The target is the lipocalin-like domain-containing protein from Rhodonellum.

Target sequence: MDQGQTEVMAGHFLVGNWTNFEYEMDAFTMEKSKNLASNVYGYSFRKDGTLIQRSNSGWCGTPPVVTSDFQGTWRILGEEVIIEAKYWGGISVQTWKVTQLSNKTLRIEILSSEYREE

Starting binder sequence: QNIEALMANDDPKRQDFLQDYIQKMVEKKIKDPRLIRRIKRNLRRKLKKGKLSKKRKAQIRYQLRLLDQ

Folding the sequences together gives this model.
């Protein structure tokens, strides 16, 4: 079971780094990048089903940090991608559907979002 | 403009997207006074009416400071 999921993710088009978000009502786009630049929001999807979400640090009373790297996981469920990741306020679980894919651009429709403050 | 969508919902992803949007405005030195006032009004409304965690309030106050640059 885990073997099949690992093989699917290893060859999946999401593997890599993505940045430069553009926002819509229930969707967003991002662009493939060789690297995640410092202080720029993005995702790094890895072959083993882990991910890094570089986003808002959420600091309170500490020296300013523009971004922080948060750990998470991703997996494929049929045509959907399940994203579970930490964020500045807790843990989020999102379900994505890829609606457009080009050489360097990916459009994702967010089907659901749940979060748990910590 | 899709900024309305980012301001209408307060789920975690929209909060992150709004923060990214504001950061890009500041980094690119985009000066649109009407847009800035509209975003500030929305953020202040959330502080006033919302039942928010300490972290969420701190984030909103940080966003307001960024918009004052």
């Amino acid at each position: 079971m885990d073997q099949g999921q690992t093989e699917v993710m290893a060859g999946h088009f999401l593997v890599g780094n993505w940045t430069n978000f553009e926002y819509e009502m229930d969707a967003f786009t991002m662009e493939k990048s060789k690297n995640l630049a410092s202080n720029v929001y993005g995702y790094s999807f890895r072959k083993d089903g882990t991910l890094i979400q570089r986003s808002n640090s959420g600091w309170c009373g500490t020296p300013p940090v523009v971004t922080s790297d948060f750990q998470g996981t991703w997996r494929i469920l049929g045509e959907e991608v399940i994203i579970e990741a930490k964020y500045w306020g807790g843990i989020s679980v999102q379900t994505w559907k890829v609606t457009q894919l080009s050489n360097k651009t990916l459009r994702i429709e967010i089907l659901s979002s749940e979060y748990r403050e910590e | 403009q899709n900024i309305e969508a980012l301001m209408a919902n307060d789920d975690p992803k929209r909060q992150d997207f709004l923060q990214d949007y504001i950061q890009k405005m500041v980094e690119k030195k985009i000066k649109d006074p009407r847009l800035i006032r509209r975003i500030k009004r929305n953020l202040r409304r959330k502080l006033k009416k919302g039942k928010l965690s300490k972290k969420r309030k701190a984030q909103i106050r940080y966003q307001l400071r960024l918009l004052d640059q």

Every structure here is modelled, and every binding outcome is computed from those models rather than measured.

The first mutant carries A58V, in the binder's helix 4, where Ala58 grazes the target's Trp59 and Cys60. The binder with A58V should bind the target about as avidly as the starting design, which remains the incumbent, the best design so far. The model cannot place this mutant reliably, so what valine's extra methyl groups touch is unknown.

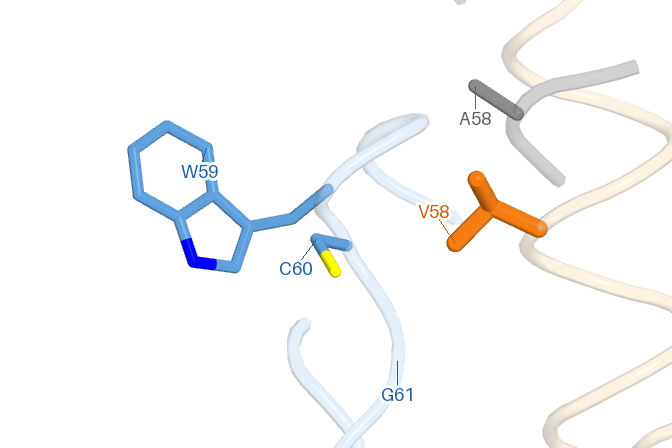
A58V near target Trp59, Cys60 and Gly61, with the old side chain gray, the new one orange and target residues blue. The close-ups each come from a single predicted structure, whose polar contacts are dashed; some don't hold up in repeat predictions, and the text doesn't count them.

Y62F removes the hydroxyl from binder Tyr62, a helix 4 residue with no consistent target contact. The variant is predicted to leave this binder about as able to bind the target, and the incumbent stays. Phe62 rests against the target's loop residues Gly61, Thr62, Pro63 and Val65. A less polar ring plausibly suits that patch, but the added contact brings no clear benefit.

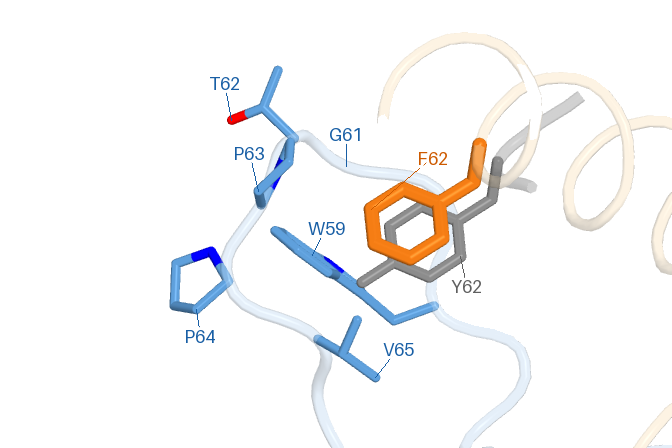
Y62F beside the target loop containing Gly61, Thr62, Pro63 and Val65.

Q19F puts an aromatic ring in helix 2, where binder Gln19 lies against target Tyr41. In the model, the Q19F variant binds the target far better, and it becomes the incumbent. Phe19 itself only brushes target Asn56. Elsewhere, binder Asp16 settles against target Tyr41, and binder Ser53 gains a hydrogen bond to target Glu117. Binder Lys13 gains packing with target Tyr43 while losing its hydrogen bond to target Gln53. The benefit may therefore come from how the wider interface settles, since the ring's own contact explains little.

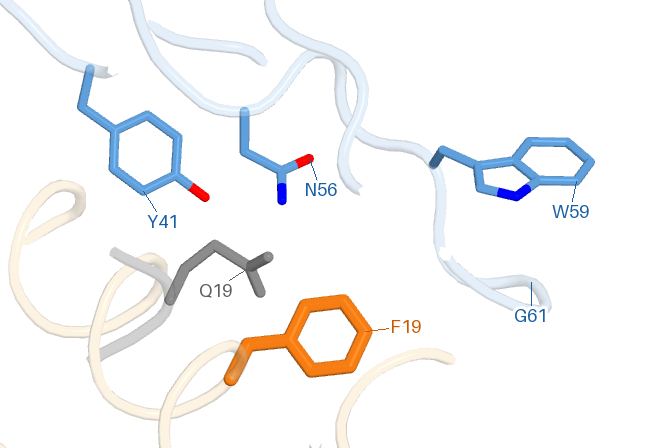
Q19F with target Tyr41, Asn56, Trp59 and Gly61.

With Phe19 carried forward, D11N neutralizes Asp11, a binder loop residue in light contact with target Ser113 and Tyr115. Relative to the incumbent, D11N is expected to weaken the association greatly, and it is dropped. No dependable bound arrangement emerges. Asparagine is nearly the same size as aspartate, which suggests that the carboxylate's charge or hydrogen bonding matters here.

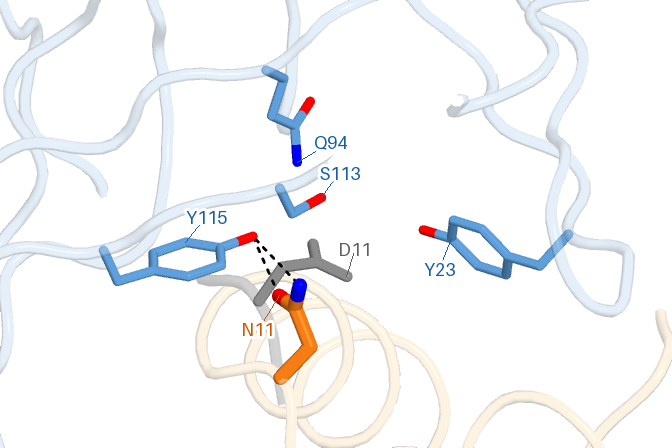
D11N with target Tyr23, Gln94, Ser113 and Tyr115.

K13D reverses a charge in helix 2, where binder Lys13 leans on Tyr43 in a target strand. Against the incumbent, K13D is predicted to make a much poorer binder. The mutant's position on the target is uncertain. Aspartate may be too short to reproduce lysine's contact with the ring, and it adds negative charge close to the binder's own Asp10, Asp11 and Asp16.

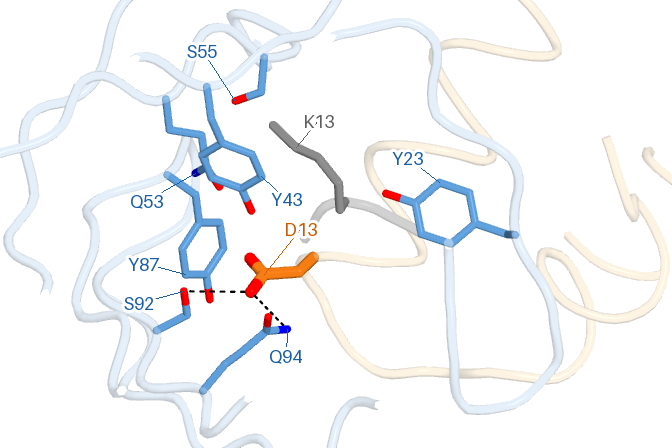
K13D among target residues including Tyr43, Gln53, Tyr87 and Gln94.

F19P replaces the binder's Phe19, in helix 2 and just within reach of target Asn56. Per the model, F19P probably impairs recognition of the target severely, so Phe19 stays. There is no trustworthy complex to inspect. Proline lacks the backbone amide hydrogen that a helix uses, and likely distorts a segment that supplies much of the interface.

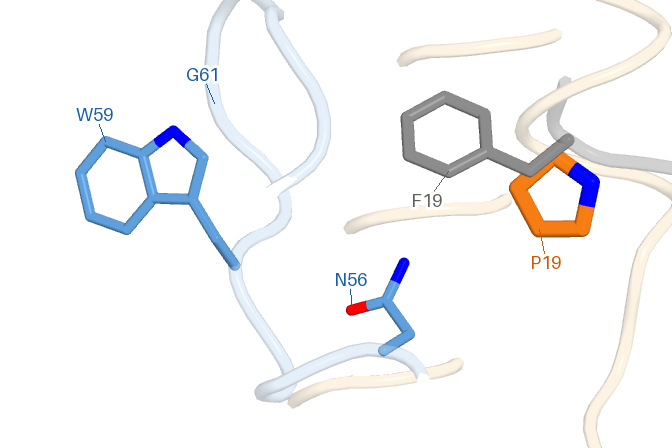
F19P laid onto the incumbent's pose, with target Asn56, Trp59 and Gly61.

The next replacement, A8P, falls in helix 1, where binder Ala8 makes no lasting contact with the target. The binder with A8P should bind far less avidly than the incumbent. The model settles on no clear binding mode. With no steady contact to lose, the likely cause is proline's constraint on the backbone leading into the binder's Asp10 and Asp11 loop.

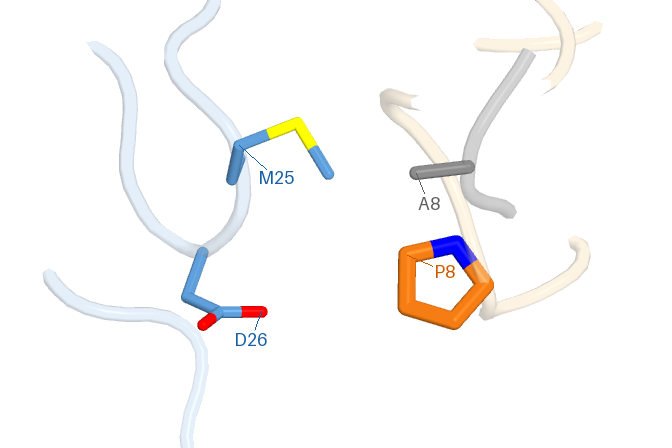
A8P laid onto the incumbent's pose, with target Met25 and Asp26.

K55F changes binder Lys55, which sits in helix 4 against target Trp88. The variant is predicted to leave this binder much less able to bind the target. Its placement is too uncertain to assign contacts. Lysine can lay a flexible chain and a positive charge alongside a tryptophan, and a rigid, neutral ring may be unable to fill that role.

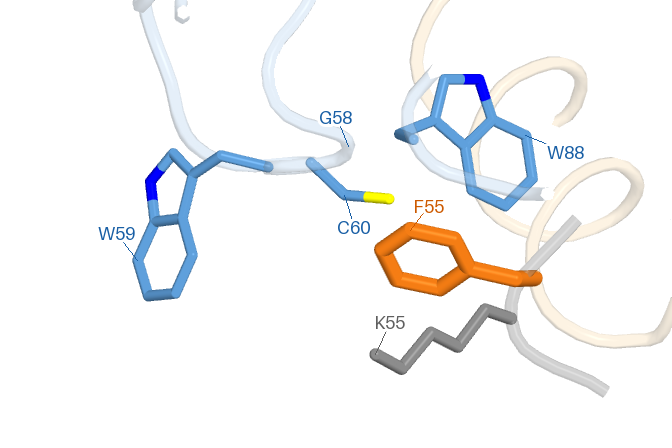
K55F with target Gly58, Trp59, Cys60 and Trp88.

R14Q shortens binder Arg14 in helix 2, which lies along target Tyr23 and hydrogen bonds to the backbone of target Met25. As computed, the R14Q variant binds the target far worse than the incumbent. No convincing complex results. Glutamine can also donate hydrogen bonds, but probably lacks the reach and the flat, charged end that let arginine serve both partners.

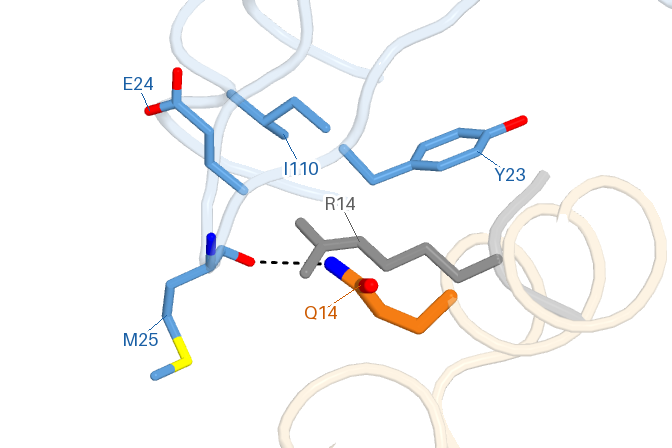
R14Q with target Tyr23, Glu24, Met25 and Ile110.

D10M alters binder Asp10, a loop residue whose backbone hydrogen bonds to target Tyr115. Relative to the incumbent, D10M sharply weakens the predicted association. The bound geometry is unresolved, and the old contact does not explain the loss, since methionine has the same backbone atoms. Aspartate may help hold the loop in the shape that presents them.

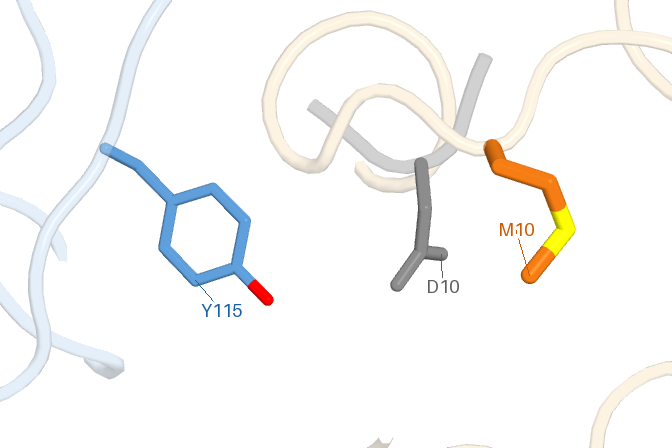
D10M beside target Tyr115.

L52E introduces a charge at binder Leu52, a loop residue without a regular partner on the target. Against the incumbent, L52E is predicted to leave a poorer binder. Glu52 finds no steady partner either, but other contacts rearrange. Binder Asp11, Lys13 and Asp16 gain hydrogen bonds to target Tyr115, Gln53 and Trp88, respectively. The contacts that arrived with Q19F disappear: binder Lys13, Asp16 and Ser53 with target Tyr43, Tyr41 and Glu117. Leucine may act indirectly, by positioning its loop and the neighboring Ser53.

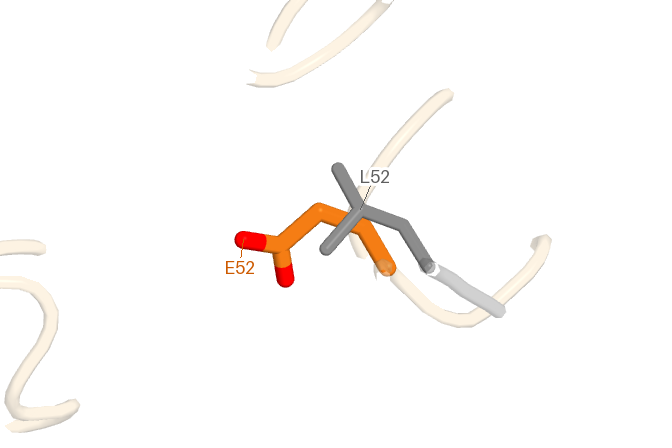
L52E, with the old binder laid onto the new pose and no target residue close enough to draw.

N2Y enlarges binder Asn2, which skims target Tyr23 from the N-terminal loop. Per the model, N2Y probably impairs recognition of the target, and the incumbent stands. Tyr2 makes only glancing contact with target Tyr23, Glu24 and Met25, while binder Tyr62 gains a hydrogen bond to the backbone of target Gly61. These contacts do not account for the decline, though the ring may be adding bulk where there is no pocket for it.

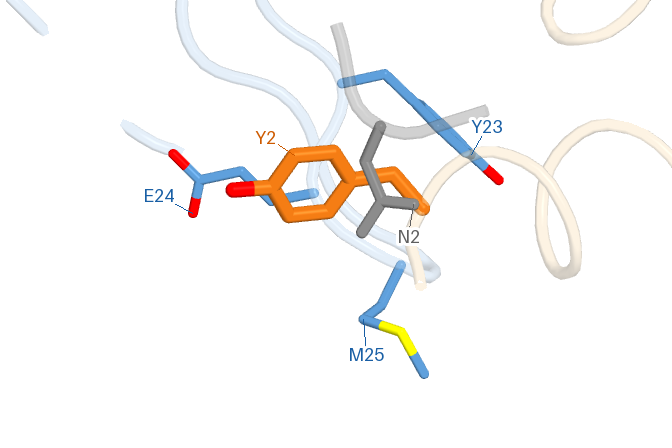
N2Y with target Tyr23, Glu24 and Met25.

K55Y puts tyrosine in place of binder Lys55, the helix 4 residue resting on target Trp88. The binder with K55Y should bind much less avidly than the incumbent. As with phenylalanine, the model gives no reliable placement. A hydroxyl does not rescue the ring, which supports the inference that this site needs lysine's charge or flexibility.

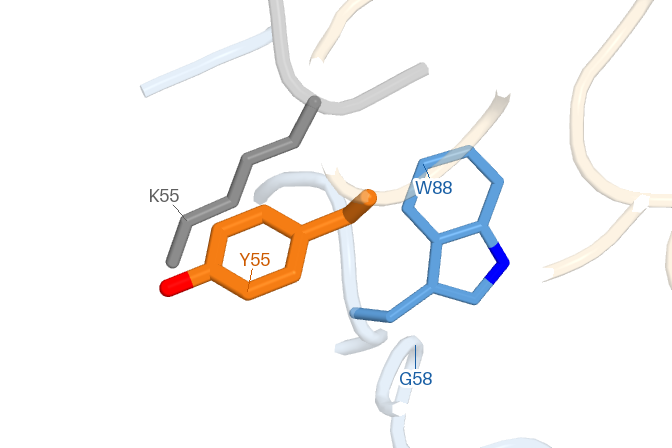
K55Y with target Gly58 and Trp88.

L52M keeps a hydrophobic side chain at the binder's loop residue Leu52, which has no persistent target contact. The variant is expected to leave this binder less able to bind than the incumbent. Met52 also forms no steady contact. Binder Asn2 gains packing with target Glu24, and binder Asp16 a hydrogen bond to target Trp88, but the contacts lost with L52E vanish again. Hydrophobicity alone seems insufficient, and leucine's branched shape may matter.

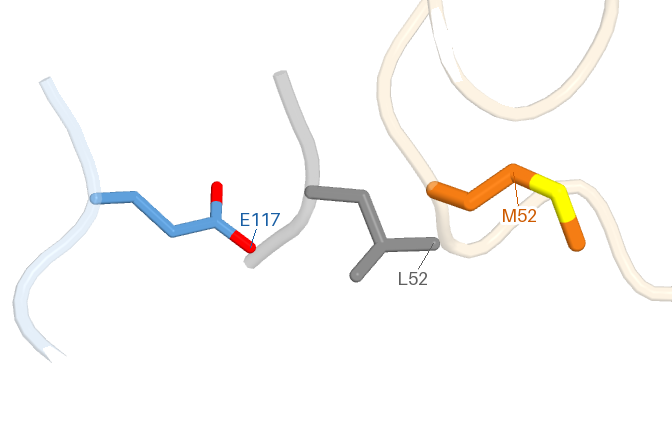
L52M near target Glu117.

N2F places phenylalanine at binder Asn2, in the loop that lightly meets target Tyr23. By prediction, the N2F variant binds the target far worse than the incumbent. It has no well-defined bound position. Both aromatic replacements thus point toward a small polar residue here, and tyrosine's hydroxyl may soften the cost of a ring.

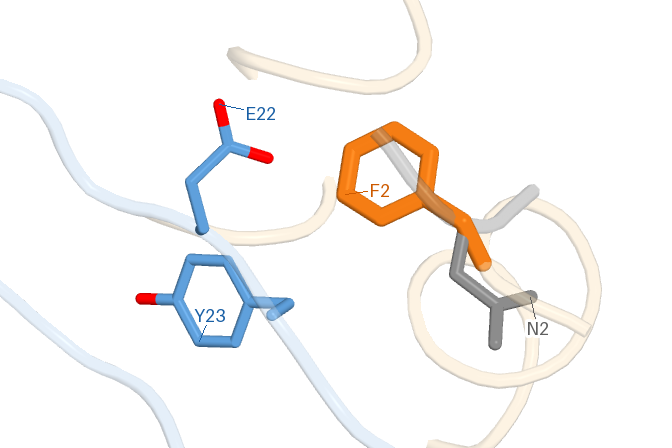
N2F laid onto the incumbent's pose, with target Glu22 and Tyr23.

L52Y brings a ring to the binder loop at Leu52, which does not consistently touch the target. Relative to the incumbent, L52Y weakens the modelled association. Tyr52 gains no stable contact. Binder Asn2 forms a backbone-to-backbone hydrogen bond with target Tyr23 and meets target Glu24, and binder Asp11 hydrogen bonds to target Tyr115. Yet the same contacts with target Tyr43, Tyr41 and Glu117 are lost. Charged, flexible and aromatic replacements all share this pattern, suggesting that leucine supports the incumbent's seating.

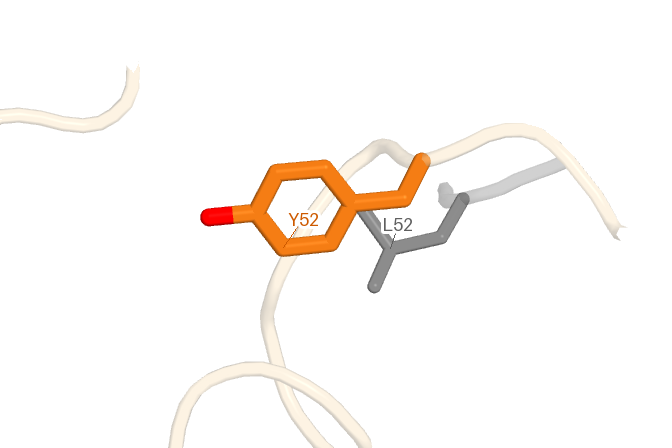
L52Y, with the old binder laid onto the new pose and no target residue within drawing range.

F17R exchanges a ring for a long, positive side chain in helix 2, where binder Phe17 nestles against target Phe21 and Tyr23. Against the incumbent, F17R is predicted to make a far better binder, and it is kept. Arg17 hydrogen bonds to the backbone of target Phe21 and lies against target Tyr41, and the binder shifts on the target. Binder Gln1 now meets target Glu22, while binder Asp11 and Arg14 gain hydrogen bonds to the target's Gln94 and Glu24 backbone, respectively. Binder Ala5 leaves target Met25, and binder Asp16 and Asp20 give up their packing with Tyr41. Arginine likely suits a site that offers a backbone carbonyl beside an aromatic ring, although the shift may contribute too.

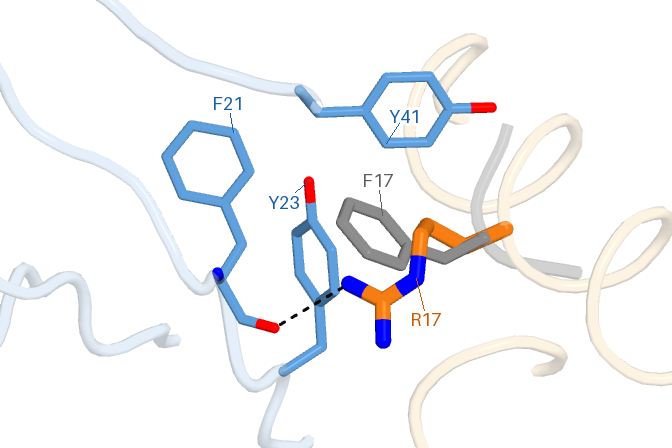
F17R with target Phe21, Tyr23 and Tyr41.

The best design overall carries Q19F and F17R. It is predicted to bind far better than the start, and its interface is modelled with confidence.

Final binder sequence: QNIEALMANDDPKRQDRLFDYIQKMVEKKIKDPRLIRRIKRNLRRKLKKGKLSKKRKAQIRYQLRLLDQ

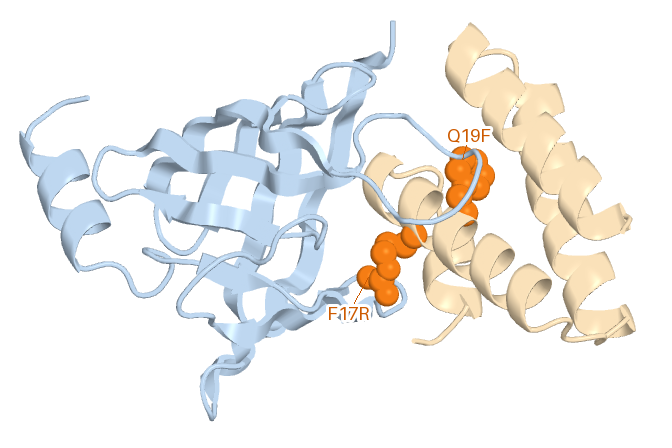
The whole final complex, with the target pale blue, the binder pale orange, and the Q19F and F17R side chains as orange spheres.

The predictions favor a binder that meets this target's aromatic residues and accessible backbone with long, positively charged side chains. On binder helix 2, Arg14 and Arg17 lie against target Tyr23 and Tyr41 while hydrogen bonding to the target backbone, and binder Lys13 reaches target Tyr43. Binder Asp16 and Asp20 add hydrogen bonds to target Trp88 and Tyr41, though no mutant tests them. On binder helix 4, Lys55 and the untested Arg56 and Gln59 gather around target Trp88, with Arg56 also forming a salt bridge to target Glu117.

Around those contacts, the models prefer phenylalanine at binder position 19, aspartates at 10 and 11, leucine at 52 and a small polar residue at 2. They are largely indifferent to A58V and Y62F in the starting design. They disfavor proline at helical positions 8 and 19, aromatic rings at 2 and 55, and replacements that remove or reverse the charge at 10, 11, 13 or 14.